# Mutating a nanobody against Stage 0 sporulation protein M

The target is Stage 0 sporulation protein M from Bacillaceae, possibly a single domain of it.

Target sequence: MWKEFLSSIGIGSVKVDTVLEKGQFTIGEVIEGKVVITGGKVPISIQSIMLQLVYQLEEVRDDSDFSSHEKEMDRLLMNIDREILPGETQNFPFEITLRKNHPVTEDNKQTFLRTTVIIPQSVDATDQDEIIIKG

Starting nanobody, numbered sequentially along the chain: DVQLVESGGGLVQPGGSLRLSCAASESLSSLGRMAWYRQGPGEQRELVAVILSKGNTSYADSVKGRFTISRDNAKNMVYLLMSNLRPEDTAVYYCNRRRRSPWGQGTQVTVSS

Structure prediction before any mutation:
């Protein structure tokens, strides 16, 4: 109970780092990587890991103004149901196929891989990585 | 606001090498990606190289194999090592996060025999 309360206010949360083998991918390619989770100060229950491929488009409204629009292009949900002990590191490999209709990266078109580690009754832990998409 | 100051340009003969530097006024770790752009005479500014926050890189086809982007987060520095320079590499070089961010003065690179 006291440990769960501390987790609910962020004390003892986990650290998340998504590791990719490279930063540039061709449309249709398989993105391979792993989610690295390191325990904090108390045991934390992990329900799931959500990976989202997100596309951002920047549009010029006038010479000095921009608007940003975001679209989820794909997602992968991994059911974990596991406890992470203090100081423990656990790795969760994943693969996401980059769909052939994914926009190619340009100055105004960017792609991110967002990782959310879903922690019941606590603040989720997150990571975000930009990746470059080539045609 | 982040200030980015480019340096290291100059006059060099074809086949020569230069290293450009970009000093950032705040932590590179918080800035995320960094990139080098260039603008040749009468041309639009083009993306040359990108280095992502975790170190992965991407290059324009015209410079791949000749240019190397790197970063030193501890020193808040981004570098562009240019090798086997050609006359068509002549340009003002700029570092920036994205095209929409404010531009610095740049540093002139001139490749001429």
């Amino acid at each position: 109970m006291w440990k769960e309360f501390l987790s609910s206010i962020g004390i003892g949360s986990v650290k998340v780092d998504t590791v990719l083998e490279k930063g540039q991918f061709t449309i249709g390619e398989v993105i391979e990587g792993k989610v690295v989770i390191t325990g904090g100060k108390v045991p934390i229950s992990i329900q799931s890991i959500m990976l989202q491929l997100v596309y951002q488009l920047e549009e010029v409204r006038d010479d000095s103004d921009f608007s940003s629009h975001e679209k989820e292009m794909d997602r992968l949900l991994m059911n974990i149901d596991r406890e992470i002990l203090p100081g423990e590191t656990q790795n969760f490999p994943f693969e996401i196929t980059l769909r052939k209709n994914h926009p190619v990266t340009e100055d105004n078109k960017q792609t991110f891989l967002r990782t959310t580690v879903i922690i019941p009754q606590s603040v989720d832990a997150t990571d975000q990585d930009e990746i470059i998409i080539k045609g | 606001d982040v200030q980015l100051v480019e340096s290291g340009g100059g006059l060099v003969q074809p086949g020569g090498s230069l290293r450009l530097s970009c000093a950032a006024s705040e932590s590179l770790s918080s800035l995320g990606r960094m990139a080098w752009y260039r603008q040749g005479p009468g041309e639009q500014r083009e993306l040359v190289a990108v280095i992502l926050s975790k170190g992965n890189t991407s290059y324009a086809d015209s410079v791949k194999g000749r240019f190397t982007i790197s970063r030193d987060n501890a020193k808040n520095m981004v570098y562009l090592l240019m090798s086997n320079l050609r006359p068509e590499d002549t340009a003002v070089y700029y570092c920036n996060r994205r095209r929409r961010s404010p531009w610095g003065q740049g540093t002139q690179v001139t490749v001429s025999s």

All structures and binding effects described here are computed predictions, not measurements.

## 1. Arginine 99 to methionine

Mutating nanobody arginine 99, in CDR3, to methionine gives a design that is predicted to bind worse. Neither version has a reliably modelled complex, so contacts cannot explain the difference. The starting sequence remains the working design.

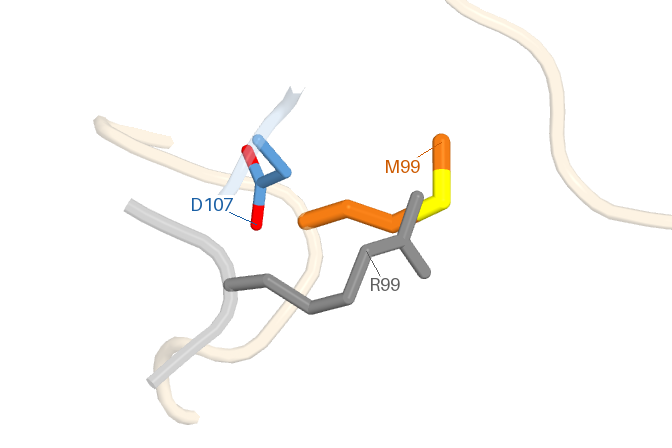
Arginine 99 to methionine near target Asp107, with the old side chain gray, the new one orange and target residues blue. Only one of the repeated predictions is pictured each time, with dashes for its possible hydrogen bonds; a bond that most other predictions lack is treated as absent in the text.

## 2. Asparagine 56 to tyrosine

With CDR2 asparagine 56 changed to tyrosine, the nanobody is expected to be a stronger binder. A defined complex now emerges, in which Tyr56 hydrogen bonds to the backbone of target Leu20 and lies against Leu20, Lys22 and Gly23. The ring probably covers this strand end and loop better than a small amide can. Tyr56 enters the working design.

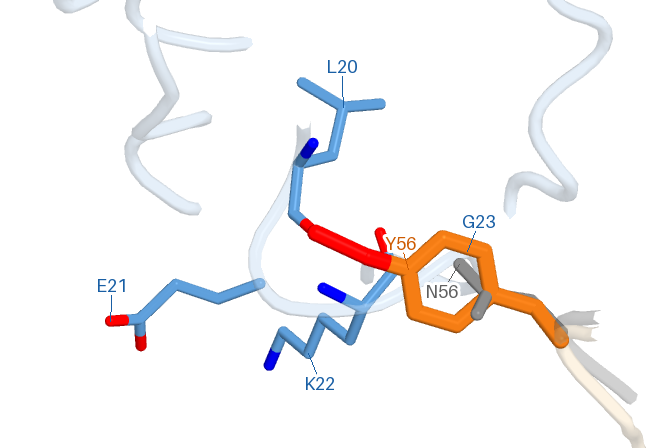
Asparagine 56 to tyrosine, with target Leu20, Glu21, Lys22 and Gly23.

## 3. Tyrosine 56 to valine

Changing tyrosine 56 to valine leaves predicted binding about the same. Valine retains only the contact with target Gly23. The nanobody's Lys54 also loses its salt bridge to target Asp127, and its Ser58 loses a hydrogen bond to target Gln24. Framework residues Tyr37 and Leu47, however, gain contacts with target Asp107, which may compensate. The working design keeps tyrosine.

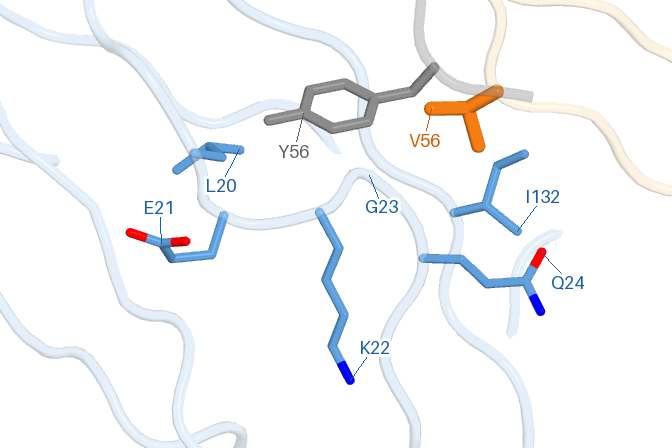
Tyrosine 56 to valine, with target Leu20 to Gln24 and Ile132.

## 4. Leucine 52 to phenylalanine

The mutation of CDR2 leucine 52 to phenylalanine underperforms in silico. Leucine nestles against target Gly23, Glu130 and Ile132, whereas the variant cannot be placed with confidence. Both residues are hydrophobic, so shape may be what matters here. Leu52 stays.

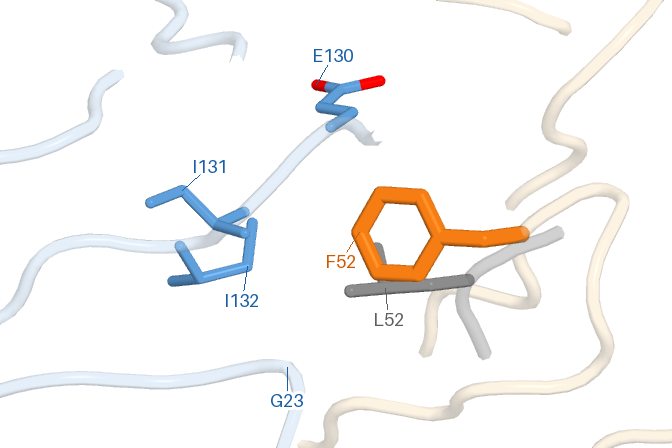
Leucine 52 to phenylalanine, with target Gly23, Glu130 and Ile132.

## 5. Lysine 54 to alanine

Replacing CDR2 lysine 54 with alanine yields an expected weaker binder. Lysine forms salt bridges with target Asp17, Asp127 and Asp129 and hydrogen bonds to the backbone of target Thr18. Alanine has neither the reach nor the charge to serve this acidic cluster, which likely explains why the complex becomes uncertain. Lys54 is retained.

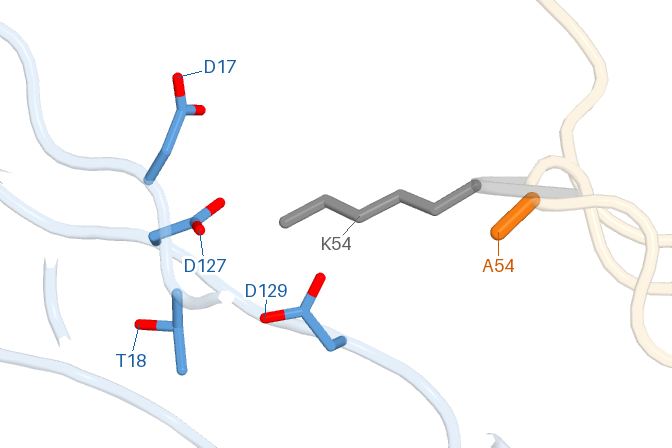
Lysine 54 to alanine, with target Asp17, Thr18, Asp127 and Asp129.

## 6. Leucine 52 to histidine

When leucine 52 becomes histidine, the nanobody is predicted to bind far worse. No dependable binding arrangement remains. A flat, polar ring is presumably a poor substitute for leucine against target Gly23, Glu130 and the nonpolar Ile132, and the mutation is discarded.

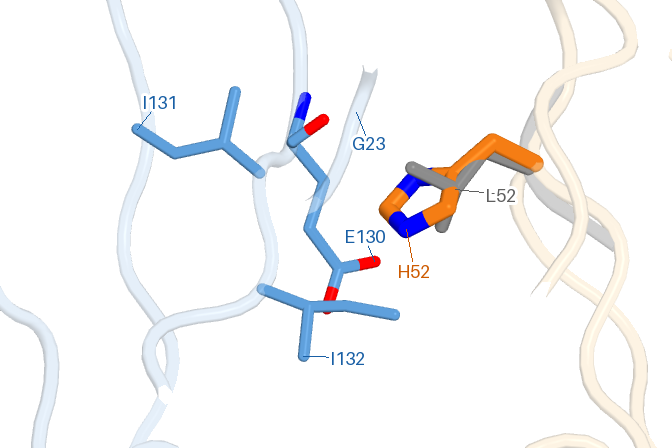
Leucine 52 to histidine, laid onto the earlier design's pose, with target Gly23, Glu130 and Ile132.

## 7. Tyrosine 56 to phenylalanine

Mutating tyrosine 56 to phenylalanine produces a design that outperforms the working design in silico. Without the hydroxyl, the hydrogen bond to target Leu20 disappears and the ring rests along target Glu21, Lys22 and Gly23. Elsewhere, nanobody Tyr37 meets target Asp107, and nanobody Arg98 meets target Glu58. The ring's fit thus appears to count for more than the hydrogen bond. Phe56 is carried forward.

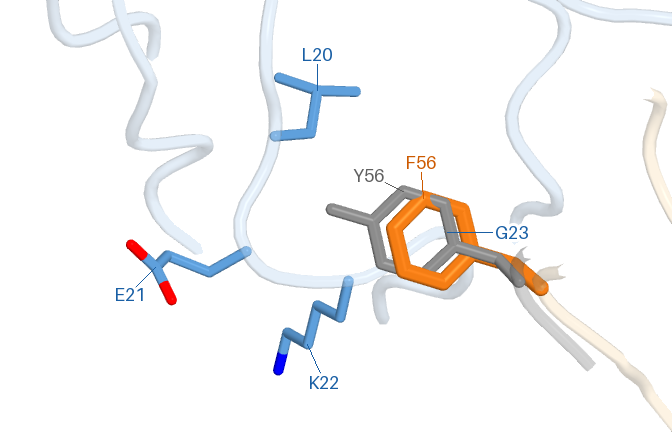
Tyrosine 56 to phenylalanine, with target Leu20, Glu21, Lys22 and Gly23.

## 8. Phenylalanine 56 to glycine

The change from phenylalanine 56 to glycine is expected to make a weaker binder. No side chain is left to cover the target's Glu21 to Gly23 loop, and the model no longer settles on a complex. Added flexibility in CDR2 could also contribute. Phe56 remains.

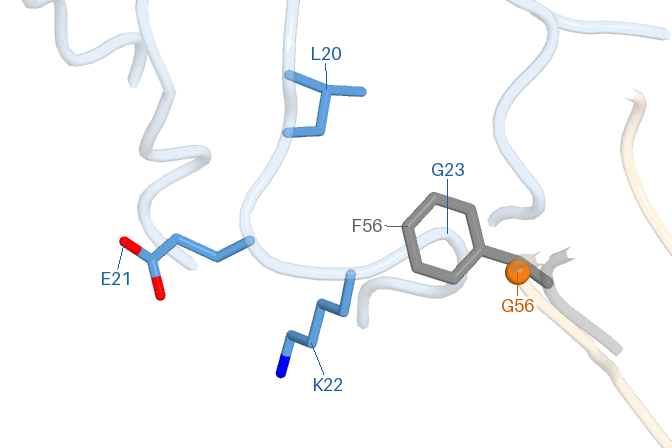
Phenylalanine 56 to glycine, with target Leu20, Glu21, Lys22 and Gly23.

## 9. Serine 58 to glycine

With CDR2 serine 58 mutated to glycine, the design is predicted to bind worse. Serine hydrogen bonds to target Gln24 and touches target Ile132, while glycine only grazes Gln24. Nanobody Arg98 also loses its close contact with target Glu58. The small hydroxyl seems useful, and the working design keeps it.

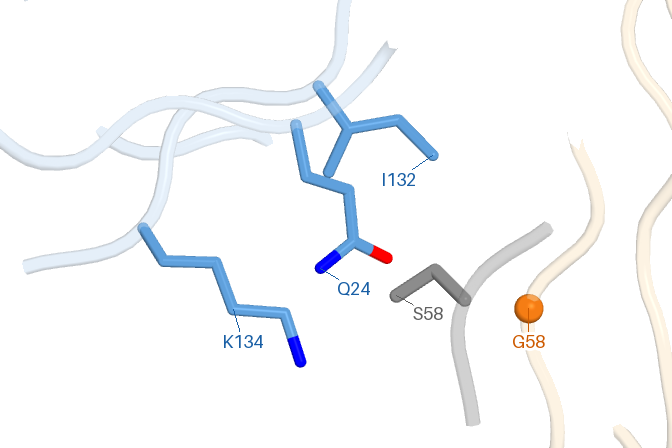
Serine 58 to glycine, with target Gln24, Ile132 and Lys134.

## 10. Arginine 98 to leucine

Exchanging CDR3 arginine 98 for leucine makes no appreciable difference in silico. Arginine forms a salt bridge with target Glu58, whereas leucine merely brushes target Glu58, Asp107 and Gln110. That salt bridge apparently adds little in this design. Arg98 stays.

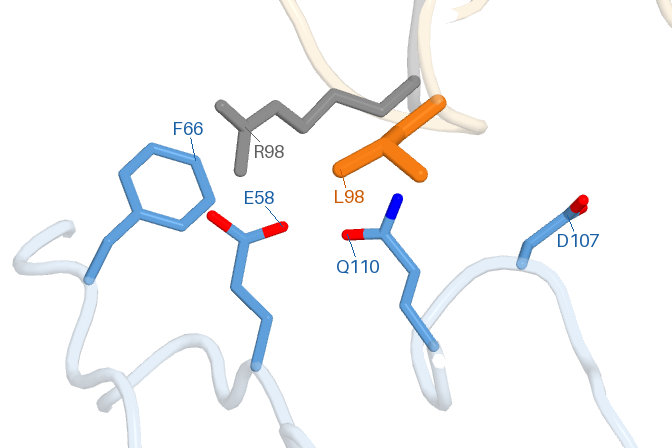
Arginine 98 to leucine, with target Glu58, Phe66, Asp107 and Gln110.

## 11. Leucine 52 to isoleucine

The leucine 52 to isoleucine mutant is expected to be a weaker binder. Leucine sits against target Glu130 and Ile132, but its isomer gives no trustworthy complex. Isoleucine has the same size and branches closer to the backbone, which suggests that this site is sensitive to exact shape. Leu52 is kept.

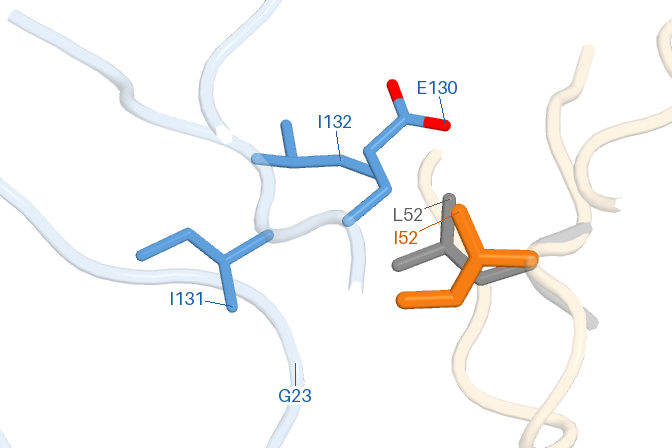
Leucine 52 to isoleucine, with target Gly23, Glu130 and Ile132.

## 12. Arginine 33 to tyrosine

Mutating CDR1 arginine 33 to tyrosine gives a design that underperforms by a wide margin in silico. Arginine lies against target Glu130 and forms a salt bridge with it; with tyrosine, the nanobody's placement is unresolved. The rigid, bulky ring may not fit beside the glutamate. The working design is unchanged.

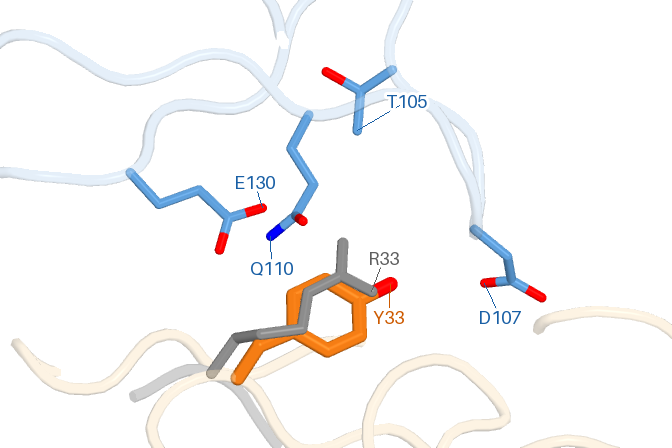
Arginine 33 to tyrosine, with target Thr105, Asp107, Gln110 and Glu130.

## 13. Phenylalanine 56 to leucine

Substituting leucine for phenylalanine 56 leaves the nanobody predicted to bind worse. Leucine still touches target Lys22 and Gly23 but misses Glu21, and nanobody Arg98 loses its close contact with target Glu58. A flat ring probably spans the loop more fully, so Phe56 stays.

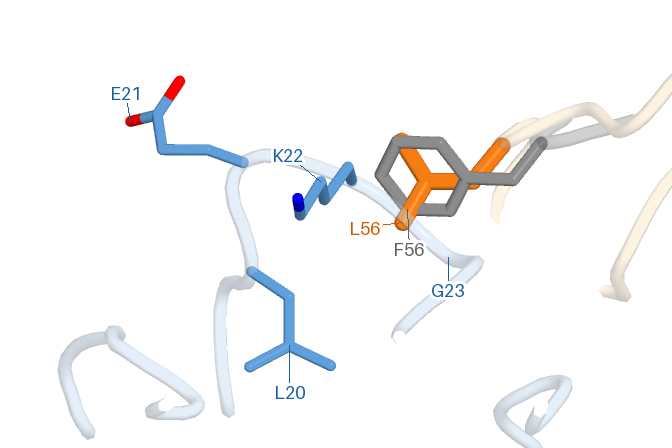
Phenylalanine 56 to leucine, with target Leu20, Glu21, Lys22 and Gly23.

## 14. Arginine 33 to threonine

With arginine 33 changed to threonine, the design is expected to be a far stronger binder. A hydrogen bond replaces the salt bridge to target Glu130, and the surrounding contacts reorganize. Nanobody Arg98 leaves target Glu58 for a salt bridge with target Asp107. The nanobody's Leu52 regains target Gly23, while its Arg100 moves off target Phe66.

A short polar residue plausibly satisfies Glu130 while leaving CDR3 room to settle, which neither arginine nor tyrosine would allow. Thr33 joins Phe56 in the working design.

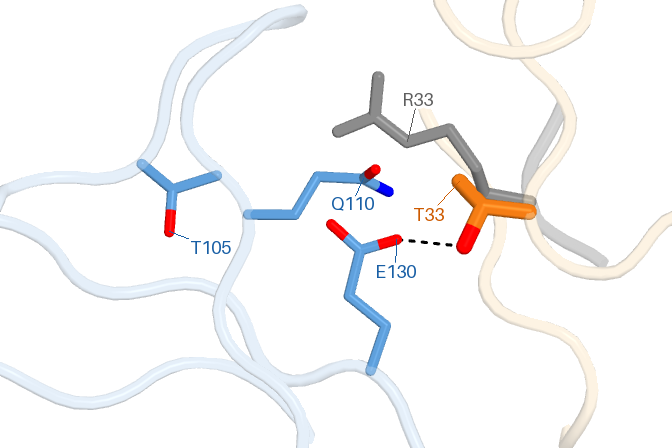
Arginine 33 to threonine, with target Thr105, Gln110 and Glu130.

## 15. Arginine 98 to glutamine

The arginine 98 to glutamine mutant is predicted to bind far worse. In the working design, Arg98 now bridges target Asp107 and Glu130 and leans on target Gln110. Shorter, neutral glutamine cannot form those salt bridges, and the complex becomes doubtful. Leucine was tolerated alongside Arg33, so Arg98 seems to have gained importance with Thr33. It is retained.

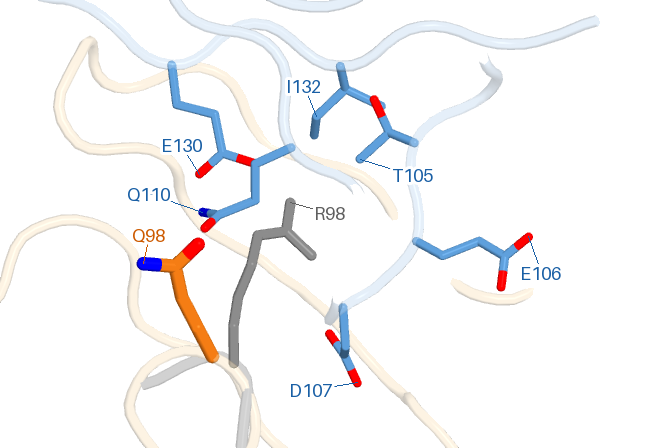
Arginine 98 to glutamine, laid onto the earlier design's pose, with target Asp107, Gln110 and Glu130.

## 16. Leucine 52 to alanine

Trimming leucine 52 to alanine yields an expected far weaker binder, with no convincing model of the complex. A methyl group probably cannot fill the space among target Gly23, Glu130 and Ile132. Aromatic, isomeric and smaller replacements have all fallen short, and Leu52 remains.

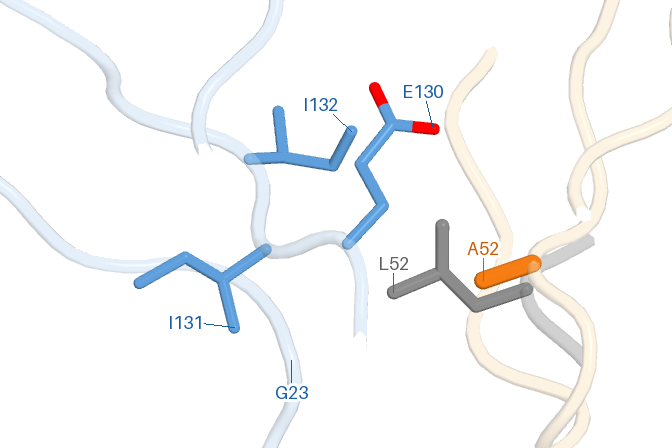
Leucine 52 to alanine, with target Gly23, Glu130 and Ile132.

## 17. Arginine 98 to isoleucine

When arginine 98 is mutated to isoleucine, the design underperforms heavily in silico and its position on the target is uncertain. Isoleucine offers no charge to target Asp107 or Glu130. As with glutamine, the result suggests that the Thr33 design relies on a long, positive side chain here. Arg98 stays.

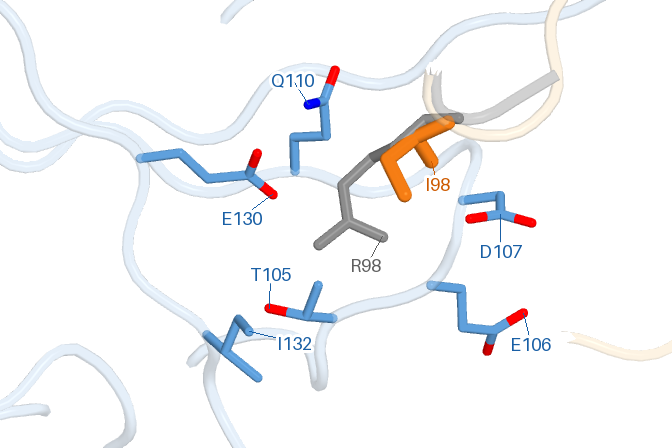
Arginine 98 to isoleucine, laid onto the earlier design's pose, with target Asp107, Gln110 and Glu130.

## 18. Serine 58 to leucine

Mutating serine 58 to leucine gives a nanobody predicted to bind far worse. Leucine presses against target Gln24 and Ile132 but cannot make serine's hydrogen bond to Gln24. Nanobody Arg100 gains bonds to target Gln56 and Glu58 while losing its hydrogen bond to the backbone of target Asp107, and nanobody Arg98 loses its close packing with Asp107. The extra bulk may shift the whole nanobody. Ser58 is kept.

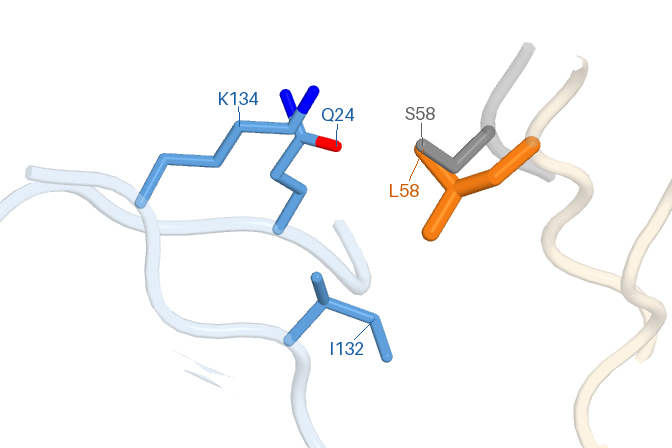
Serine 58 to leucine, with target Gln24, Ile132 and Lys134.

## What the predictions favor

The best design carries asparagine 56 to phenylalanine and arginine 33 to threonine. It has a confidently modelled interface and is predicted to bind far better than the starting nanobody.

Final sequence: DVQLVESGGGLVQPGGSLRLSCAASESLSSLGTMAWYRQGPGEQRELVAVILSKGFTSYADSVKGRFTISRDNAKNMVYLLMSNLRPEDTAVYYCNRRRRSPWGQGTQVTVSS

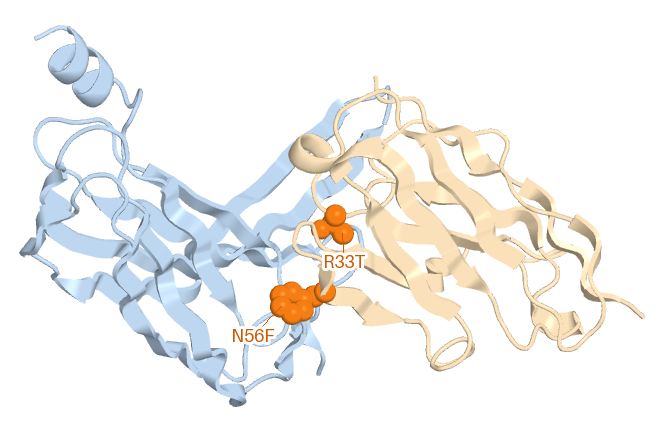
The final complex, with the target pale blue, the nanobody pale orange and the side chains that differ from the start as orange spheres.

The predictions favor positive charge at the target's acidic patches. Nanobody Lys54 serves target Asp17, Asp127 and Asp129, while nanobody Arg98 spans target Asp107 and Glu130. The nanobody's Tyr37, Arg99 and Arg100 also engage Asp107, although the trials do not establish their separate contributions in this complex.

Elsewhere, size and shape appear decisive. On the nanobody, the predictions favor leucine at 52 against target Gly23, Glu130 and Ile132, and phenylalanine at 56 over the target's Glu21 to Gly23 loop. Small hydroxyl side chains suit positions 33 and 58, with threonine bonding to target Glu130 and serine to target Gln24.

The changes to avoid in the nanobody are bulk at 33 or 58, glycine at 56 or 58, reshaping Leu52, and removing the charge at 54 or, once Thr33 is present, at 98.